# Shaping a nanobody interface on an addiction module antitoxin

The starting design is a 120-residue nanobody (VHH) that sits against strands and helices of its target, an addiction module antitoxin from Campylobacterales. All three CDR loops make contact, as does part of the framework. Every structure and change in binding described here is a computed prediction, and none has been measured.

Target sequence, possibly a single domain: MLDIYYENSFKADYKKLVKQGFDIDLLSTAIEYLINKIELPKKYKNHSLTGSFKGYFDCHLKPDCVLIYKIENNTLYLVRIGSHSNLFKSYK

Starting design: EVQLVESGGGLVQAGGSLRLSCAASGFTSNIQVTDWYRQAPGKQRVVVASIANFGLIRYSNSVKGRFTISRDNAKNTVYLQMNSLKPEDTAVYYCAAQARLSNGNIQTYWGQGTQVTVSS

Backbone model:
Amino acid sequence: MLDIYYENSFKADYKKLVKQGFDIDLLSTAIEYLINKIELPKKYKNHSLTGSFKGYFDCHLKPDCVLIYKIENNTLYLVRIGSHSNLFKSYK
Amino acid sequence: EVQLVESGGGLVQAGGSLRLSCAASGFTSNIQVTDWYRQAPGKQRVVVASIANFGLIRYSNSVKGRFTISRDNAKNTVYLQMNSLKPEDTAVYYCAAQARLSNGNIQTYWGQGTQVTVSS
């Protein structure tokens, strides 16, 4: 079983989602799979990220809500949660 | 330093209820997450409920809908209300707290555990 760590960015994202009425059970279910080292079902579209984001994963809690996480040193780090557009906004 | 003391375990009939308490003392303001774990005979210790200081509550699938975790900040105490108990809930229950140290590292503190036995 993995240890779990909530990054400050995740905590901030989480608070916004709760105000919007997000179904916390979606997040809790995904965490249960991940901390027990059980492969996420295909509906989550879990995939590893590449390049400068190597080591991170993206999974879909629902079509418009993704969880960004990484696993390192027997610890599940929860990094971001929210809509794909909001999490991956690019400003040059 | 954080110290944790569990209480409320015991013997109960299937279908019954128990309320576990985890009283924290010491430098409790740095606690980020408090978990309830359980360890059945011959099994690995697993988390059954978790409460974070920012409000996230999680349950394992095996206890969801039957167990409720809560926190009383004035008493520095985390509770586990266990309803509709089943023989498979029989285990030693541990509370664990993750606290952020001044160097930024996370230290986990454990209670000594409290036995819960559910007879059929």

Residues are numbered sequentially along each chain, without an antibody numbering scheme. All mutations are in the binder, and each is made on the best design so far.

The binder's V33, A52, F54, L56 and R58 gather around target Y6. Its R100 and I106 rest against target Y5, while its framework residues V46 and V47 meet target M1.

## CDR1 and the CDR2 patch

Binder Q32, in CDR1, hydrogen-bonds to target K11. What verdict would you give Q32N for predicted binding?

Result: Favourable; predicted binding goes up, and Q32N is carried forward. N32 only grazes target Y5 and K11, so the contacts do not explain the gain. The shorter amide may simply fit more easily.

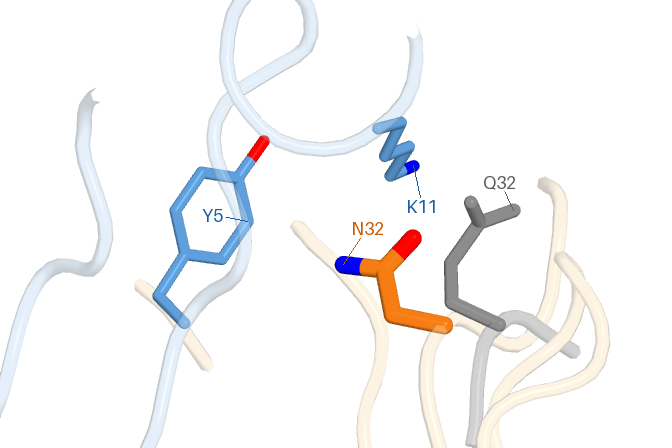
Q32N beside target Y5 and K11, with the old side chain gray, the new one orange and target residues blue. The close-ups each come from a single predicted structure, whose polar contacts are dashed; a bond that most other predictions lack is treated as absent in the text.

Binder G55, in CDR2, just brushes target Y14. Is G55A predicted to favour binding or disfavour it?

Result: It disfavours binding in the model. The nanobody sits differently, and A55 makes no consistent contact. The loop may need glycine's backbone freedom.

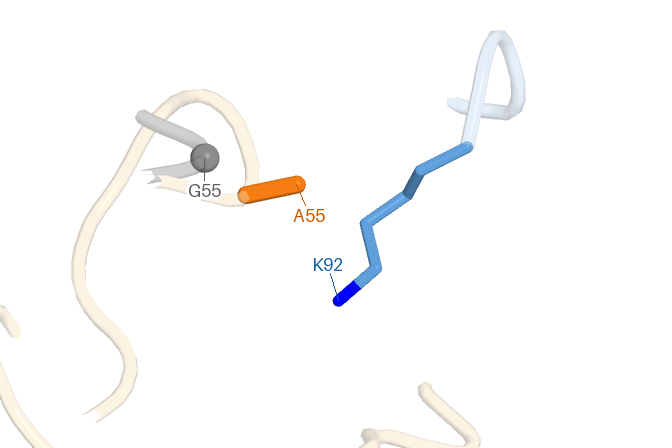
G55A with target K92, the earlier binder overlaid on the variant's pose.

Binder R58, in CDR2, hydrogen-bonds to target Y6, rests on target I31 and forms a salt bridge with target E32. Consider R58D. Does it raise, lower or preserve predicted binding?

Result: It lowers predicted binding sharply. The variant cannot be placed reliably on the target. Aspartate lacks arginine's reach and probably repels target E32.

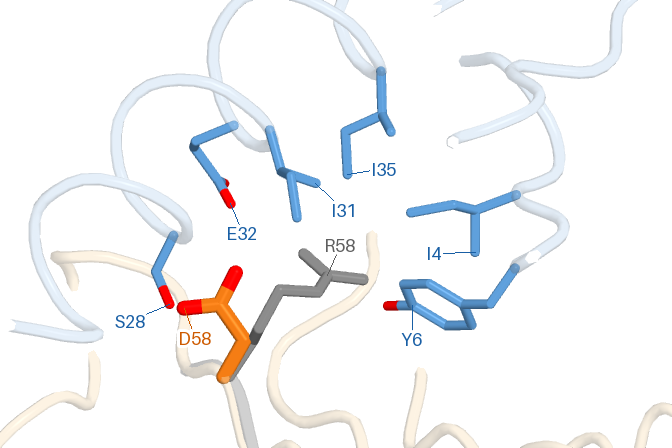
R58D overlaid on the earlier pose, near target Y6, I31 and E32.

Binder A52, in CDR2, lies against target Y6. In your view, is A52K a gain or a loss for predicted binding?

Result: Seemingly a large loss in predicted binding. No dependable arrangement of the complex emerges. A long, charged lysine probably cannot fit where a methyl group meets the ring.

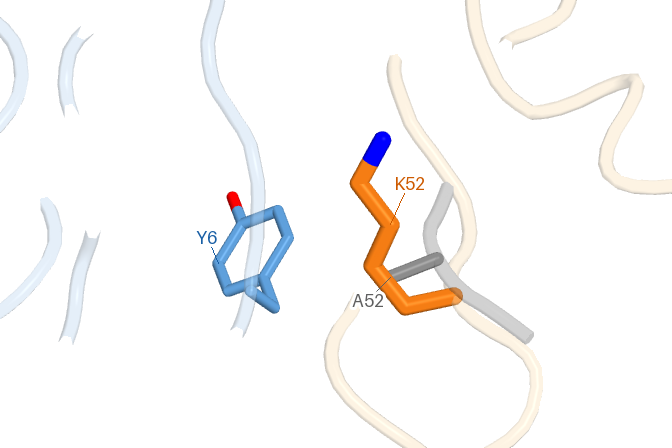
A52K beside target Y6.

## Around target Y5

Binder N32 lightly touches target Y5 and K11. Is the N32R variant predicted to bind worse than the best design so far?

Result: Yes, it is predicted to be worse. R32 lies against target Y5 and hydrogen-bonds to it and to the backbone of target Y6, while binder V46 loses target M1. The new positive charge is close to target K11, and repulsion may outweigh the added bonds.

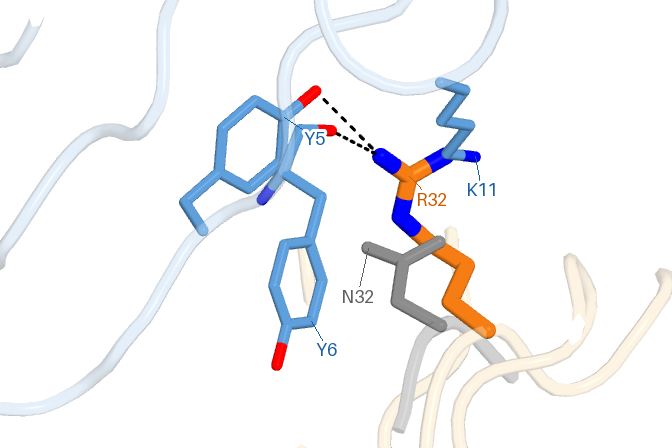
N32R with target Y5, Y6 and K11.

Binder R100, in CDR3, rests on target Y5 and hydrogen-bonds to it. What is your verdict on R100W for predicted binding?

Result: Unfavourable; predicted binding goes down. The nanobody shifts, with W100 against target K45 and H47. Arginine's hold on target Y5 may help set the original orientation.

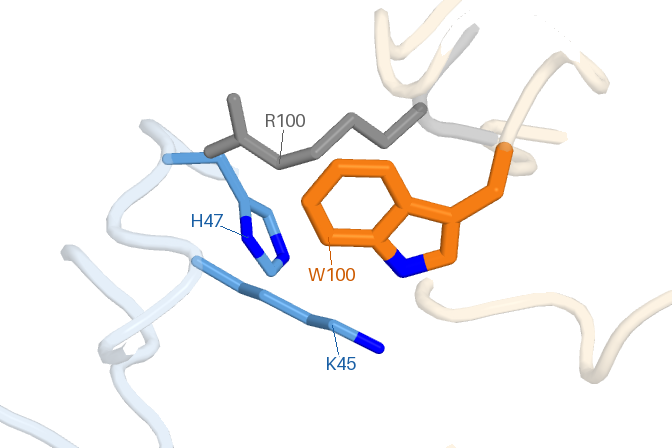
R100W with target K45 and H47, the earlier binder overlaid on the variant's pose.

## The middle of CDR2 and the edge of CDR3

Binder F54, in CDR2, nestles among target Y6, F10, K11 and Y14. Does F54G favour or disfavour modelled binding?

Result: It strongly disfavours modelled binding. The binder finds no convincing position. Removing the ring probably empties a largely aromatic pocket.

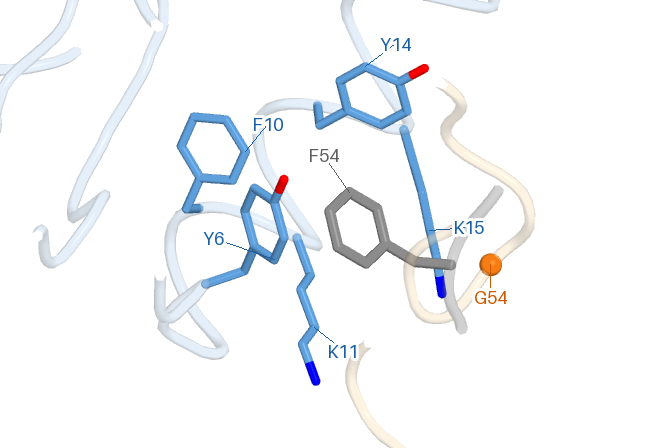
F54G overlaid on the earlier pose, among target Y6, F10, K11 and Y14.

Binder T108, in CDR3, has no consistent contact with the target. Consider T108Q. Does it raise, lower or preserve predicted binding?

Result: It lowers predicted binding. Q108 only skims target D3, which does not account for the decline.

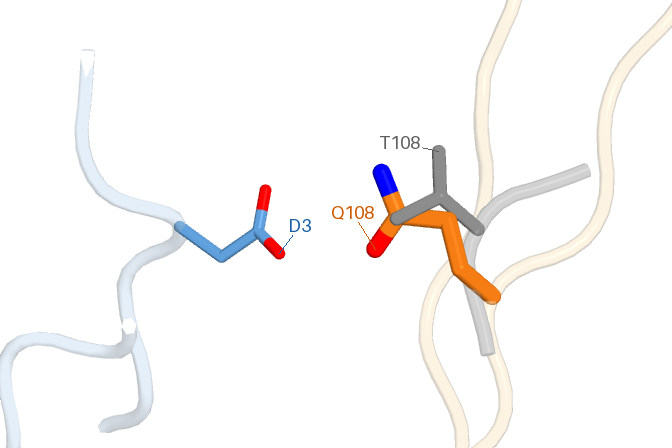
T108Q beside target D3.

F54E puts a carboxylate in place of the binder ring that contacts target Y6, F10, K11 and Y14. Would you expect a gain or a loss in computed binding?

Result: Seemingly a large loss in computed binding. The placement becomes uncertain. Burying a charge among aromatic rings probably costs more than nearby target K11 can repay.

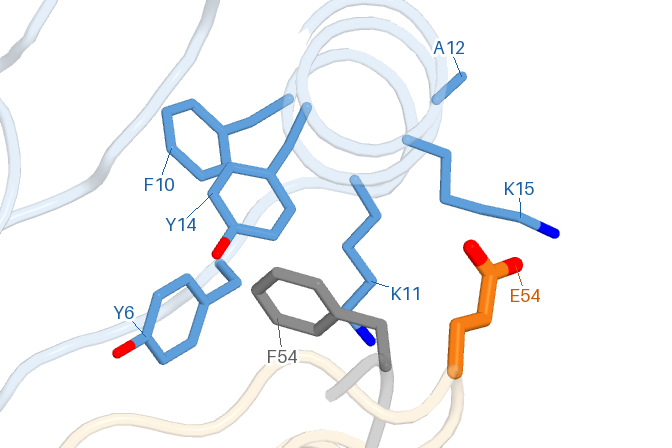
F54E among target Y6, F10, K11 and Y14.

F54Y keeps the binder's ring at that same site and adds a hydroxyl. Is this variant predicted to bind worse than the best design so far?

Result: Yes, the prediction is far worse. Even this conservative mutation leaves no trustworthy model of the complex. The pocket may lack room or a hydrogen-bond partner for the hydroxyl.

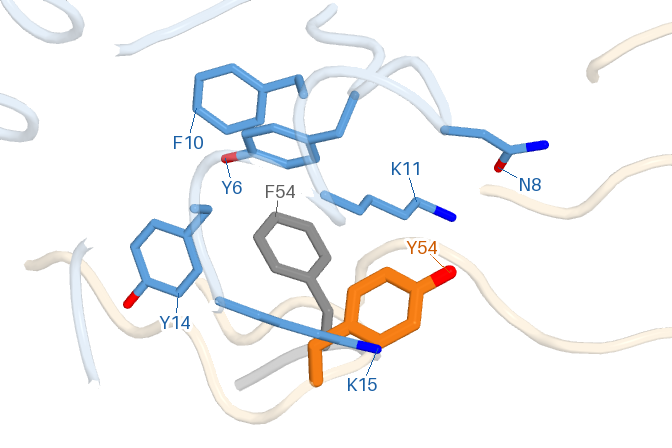
F54Y overlaid on the earlier pose, among target Y6, F10, K11 and Y14.

Binder N53, in CDR2, makes glancing contact with target K11. What verdict would you give N53D for predicted binding?

Result: Very favourable; predicted binding rises greatly, and N53D is carried forward with Q32N. D53 forms a salt bridge with target K11, the likely source of the gain, since it adds a complementary charge with almost no change in size.

Other contacts adjust too. Binder N32 now rests on target Y5 and Y6 and hydrogen-bonds to the latter's backbone. Binder L56 loses target L27, binder K64 loses its salt bridge to target D25, and binder Q98 loses a hydrogen bond to the backbone of target I4.

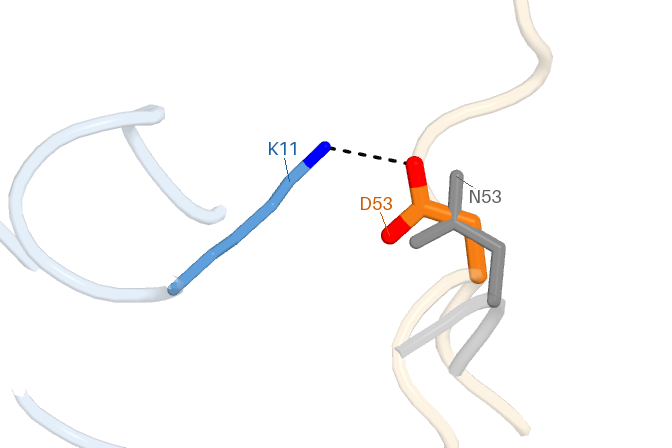
N53D beside target K11.

## Across the target's helices and N-terminal strand

Binder R58 now rests on target I31 and pairs with target E32. Does R58Y favour or disfavour predicted binding?

Result: It strongly disfavours predicted binding. Y58 lies against target S28, I31, E32 and I35. Binder L56 regains target L27, while binder N32 loses its packing against target Y6. Broader contact apparently cannot replace the salt bridge, which R58D also removes.

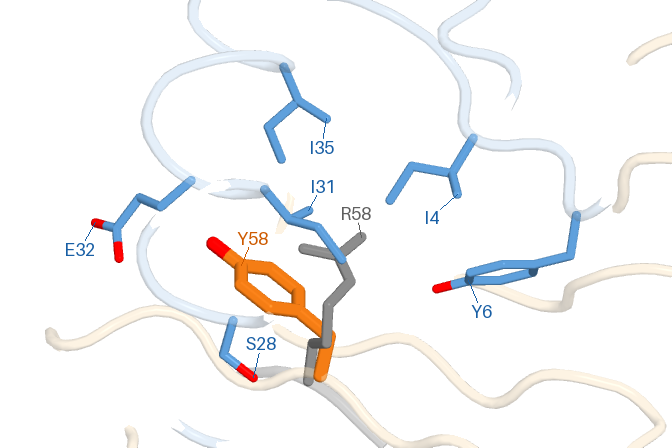
R58Y with target S28, I31, E32 and I35.

Binder N32 sits against target Y5 and Y6 and hydrogen-bonds to the latter's backbone. Consider N32W. Does it raise, lower or preserve modelled binding?

Result: It lowers modelled binding greatly. W32 keeps only the contact with target Y5. Binder L56 regains target L27, but CDR3 loses Q98's packing against target D3, R100's salt bridge to target E7 and I106's contact with target Y77. The bulky indole probably disturbs the fit of the neighbouring loop.

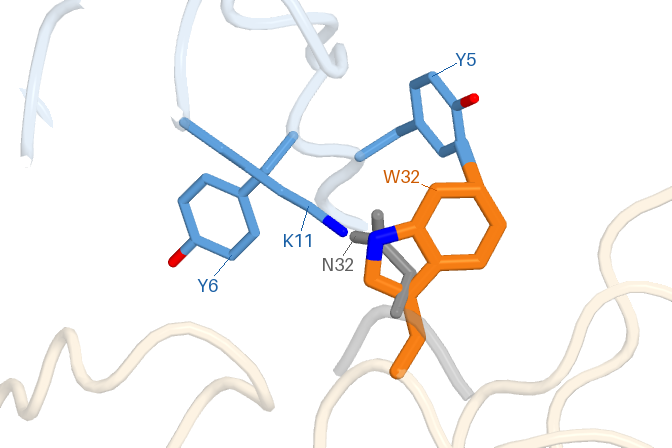
N32W with target Y5, Y6 and K11.

N32R returns, now with binder D53 present, and replaces an asparagine settled against target Y5 and Y6. Would you call it a gain or a loss for predicted binding?

Result: Seemingly a large loss in predicted binding. R32 makes the same contacts as before, again near the positive target K11. Binder L56 regains target L27, but binder Q98 and R100 lose their packing against target D3 and Y5, respectively, and the salt bridge to target E7 disappears. Both bulk and charge may contribute.

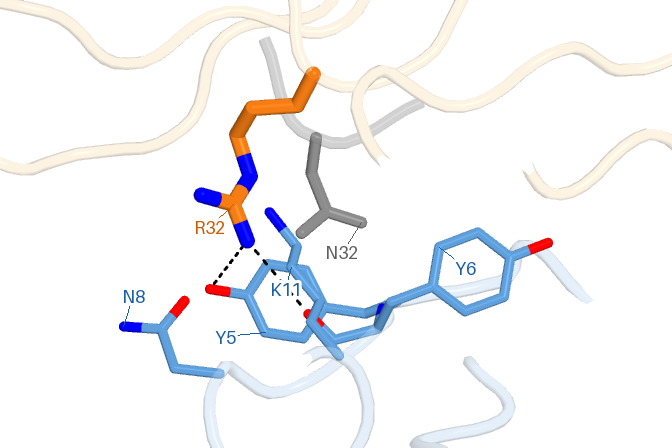
N32R with target Y5, Y6, N8 and K11.

Binder F54 still sits among target Y6, F10, K11 and Y14. Is the F54L variant predicted to bind worse than the best design so far?

Result: Yes, it is predicted to be far worse. L54 touches the same residues, so the contacts alone do not explain the drop. Leucine may fill the pocket less well than a flat aromatic ring.

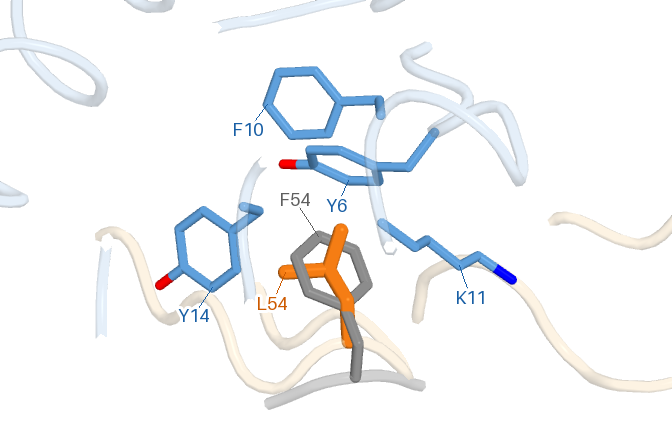
F54L among target Y6, F10, K11 and Y14.

Binder Q98, in CDR3, lies against target D3 and hydrogen-bonds to it. What is your verdict on Q98L for predicted binding?

Result: Neutral; predicted binding is about flat, and Q98 stays. L98 still touches target D3 without the hydrogen bond, suggesting that this bond adds little.

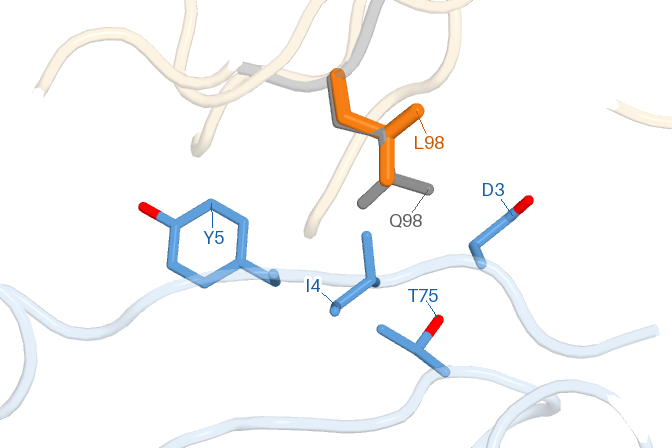
Q98L with target D3, I4, Y5 and T75.

## The whole interface

The best design overall carries Q32N and N53D. It is predicted to bind far better than the starting design, with moderate confidence in the modelled interface.

Final design: EVQLVESGGGLVQAGGSLRLSCAASGFTSNINVTDWYRQAPGKQRVVVASIADFGLIRYSNSVKGRFTISRDNAKNTVYLQMNSLKPEDTAVYYCAAQARLSNGNIQTYWGQGTQVTVSS

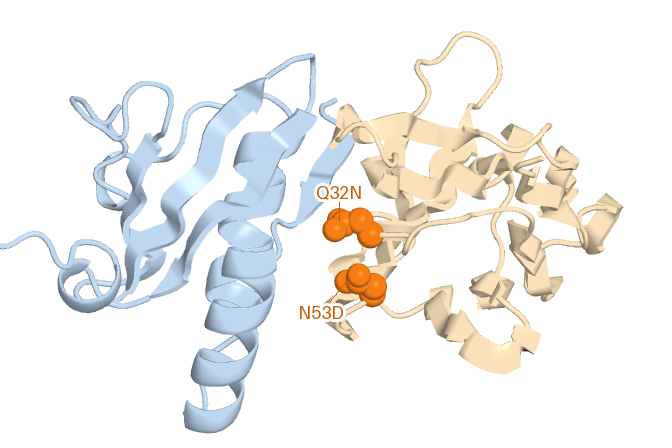
The final complex, with the target pale blue, the binder pale orange and side chains that differ from the start as orange spheres.

The predictions favour an interface carried largely by the binder's CDR2. It needs phenylalanine at 54 for the pocket formed by target Y6, F10, K11 and Y14, aspartate at 53 to pair with target K11, and arginine at 58 to pair with target E32. Small residues suit binder positions 52 and 55, where alanine and glycine are preferred. Along the target's strand, the predictions favour a compact, neutral N32 in the binder, with its R100 reaching target Y5 and E7. Binder position 98 accepts either glutamine or leucine.

In the binder, the predictions argue against replacing F54 even with tyrosine or leucine, removing the positive charge at 58, or placing long or bulky side chains at 32 or 52. G55A, R100W and T108Q are also best avoided. On this surface, close fit and complementary charge appear to matter more than touching additional target residues.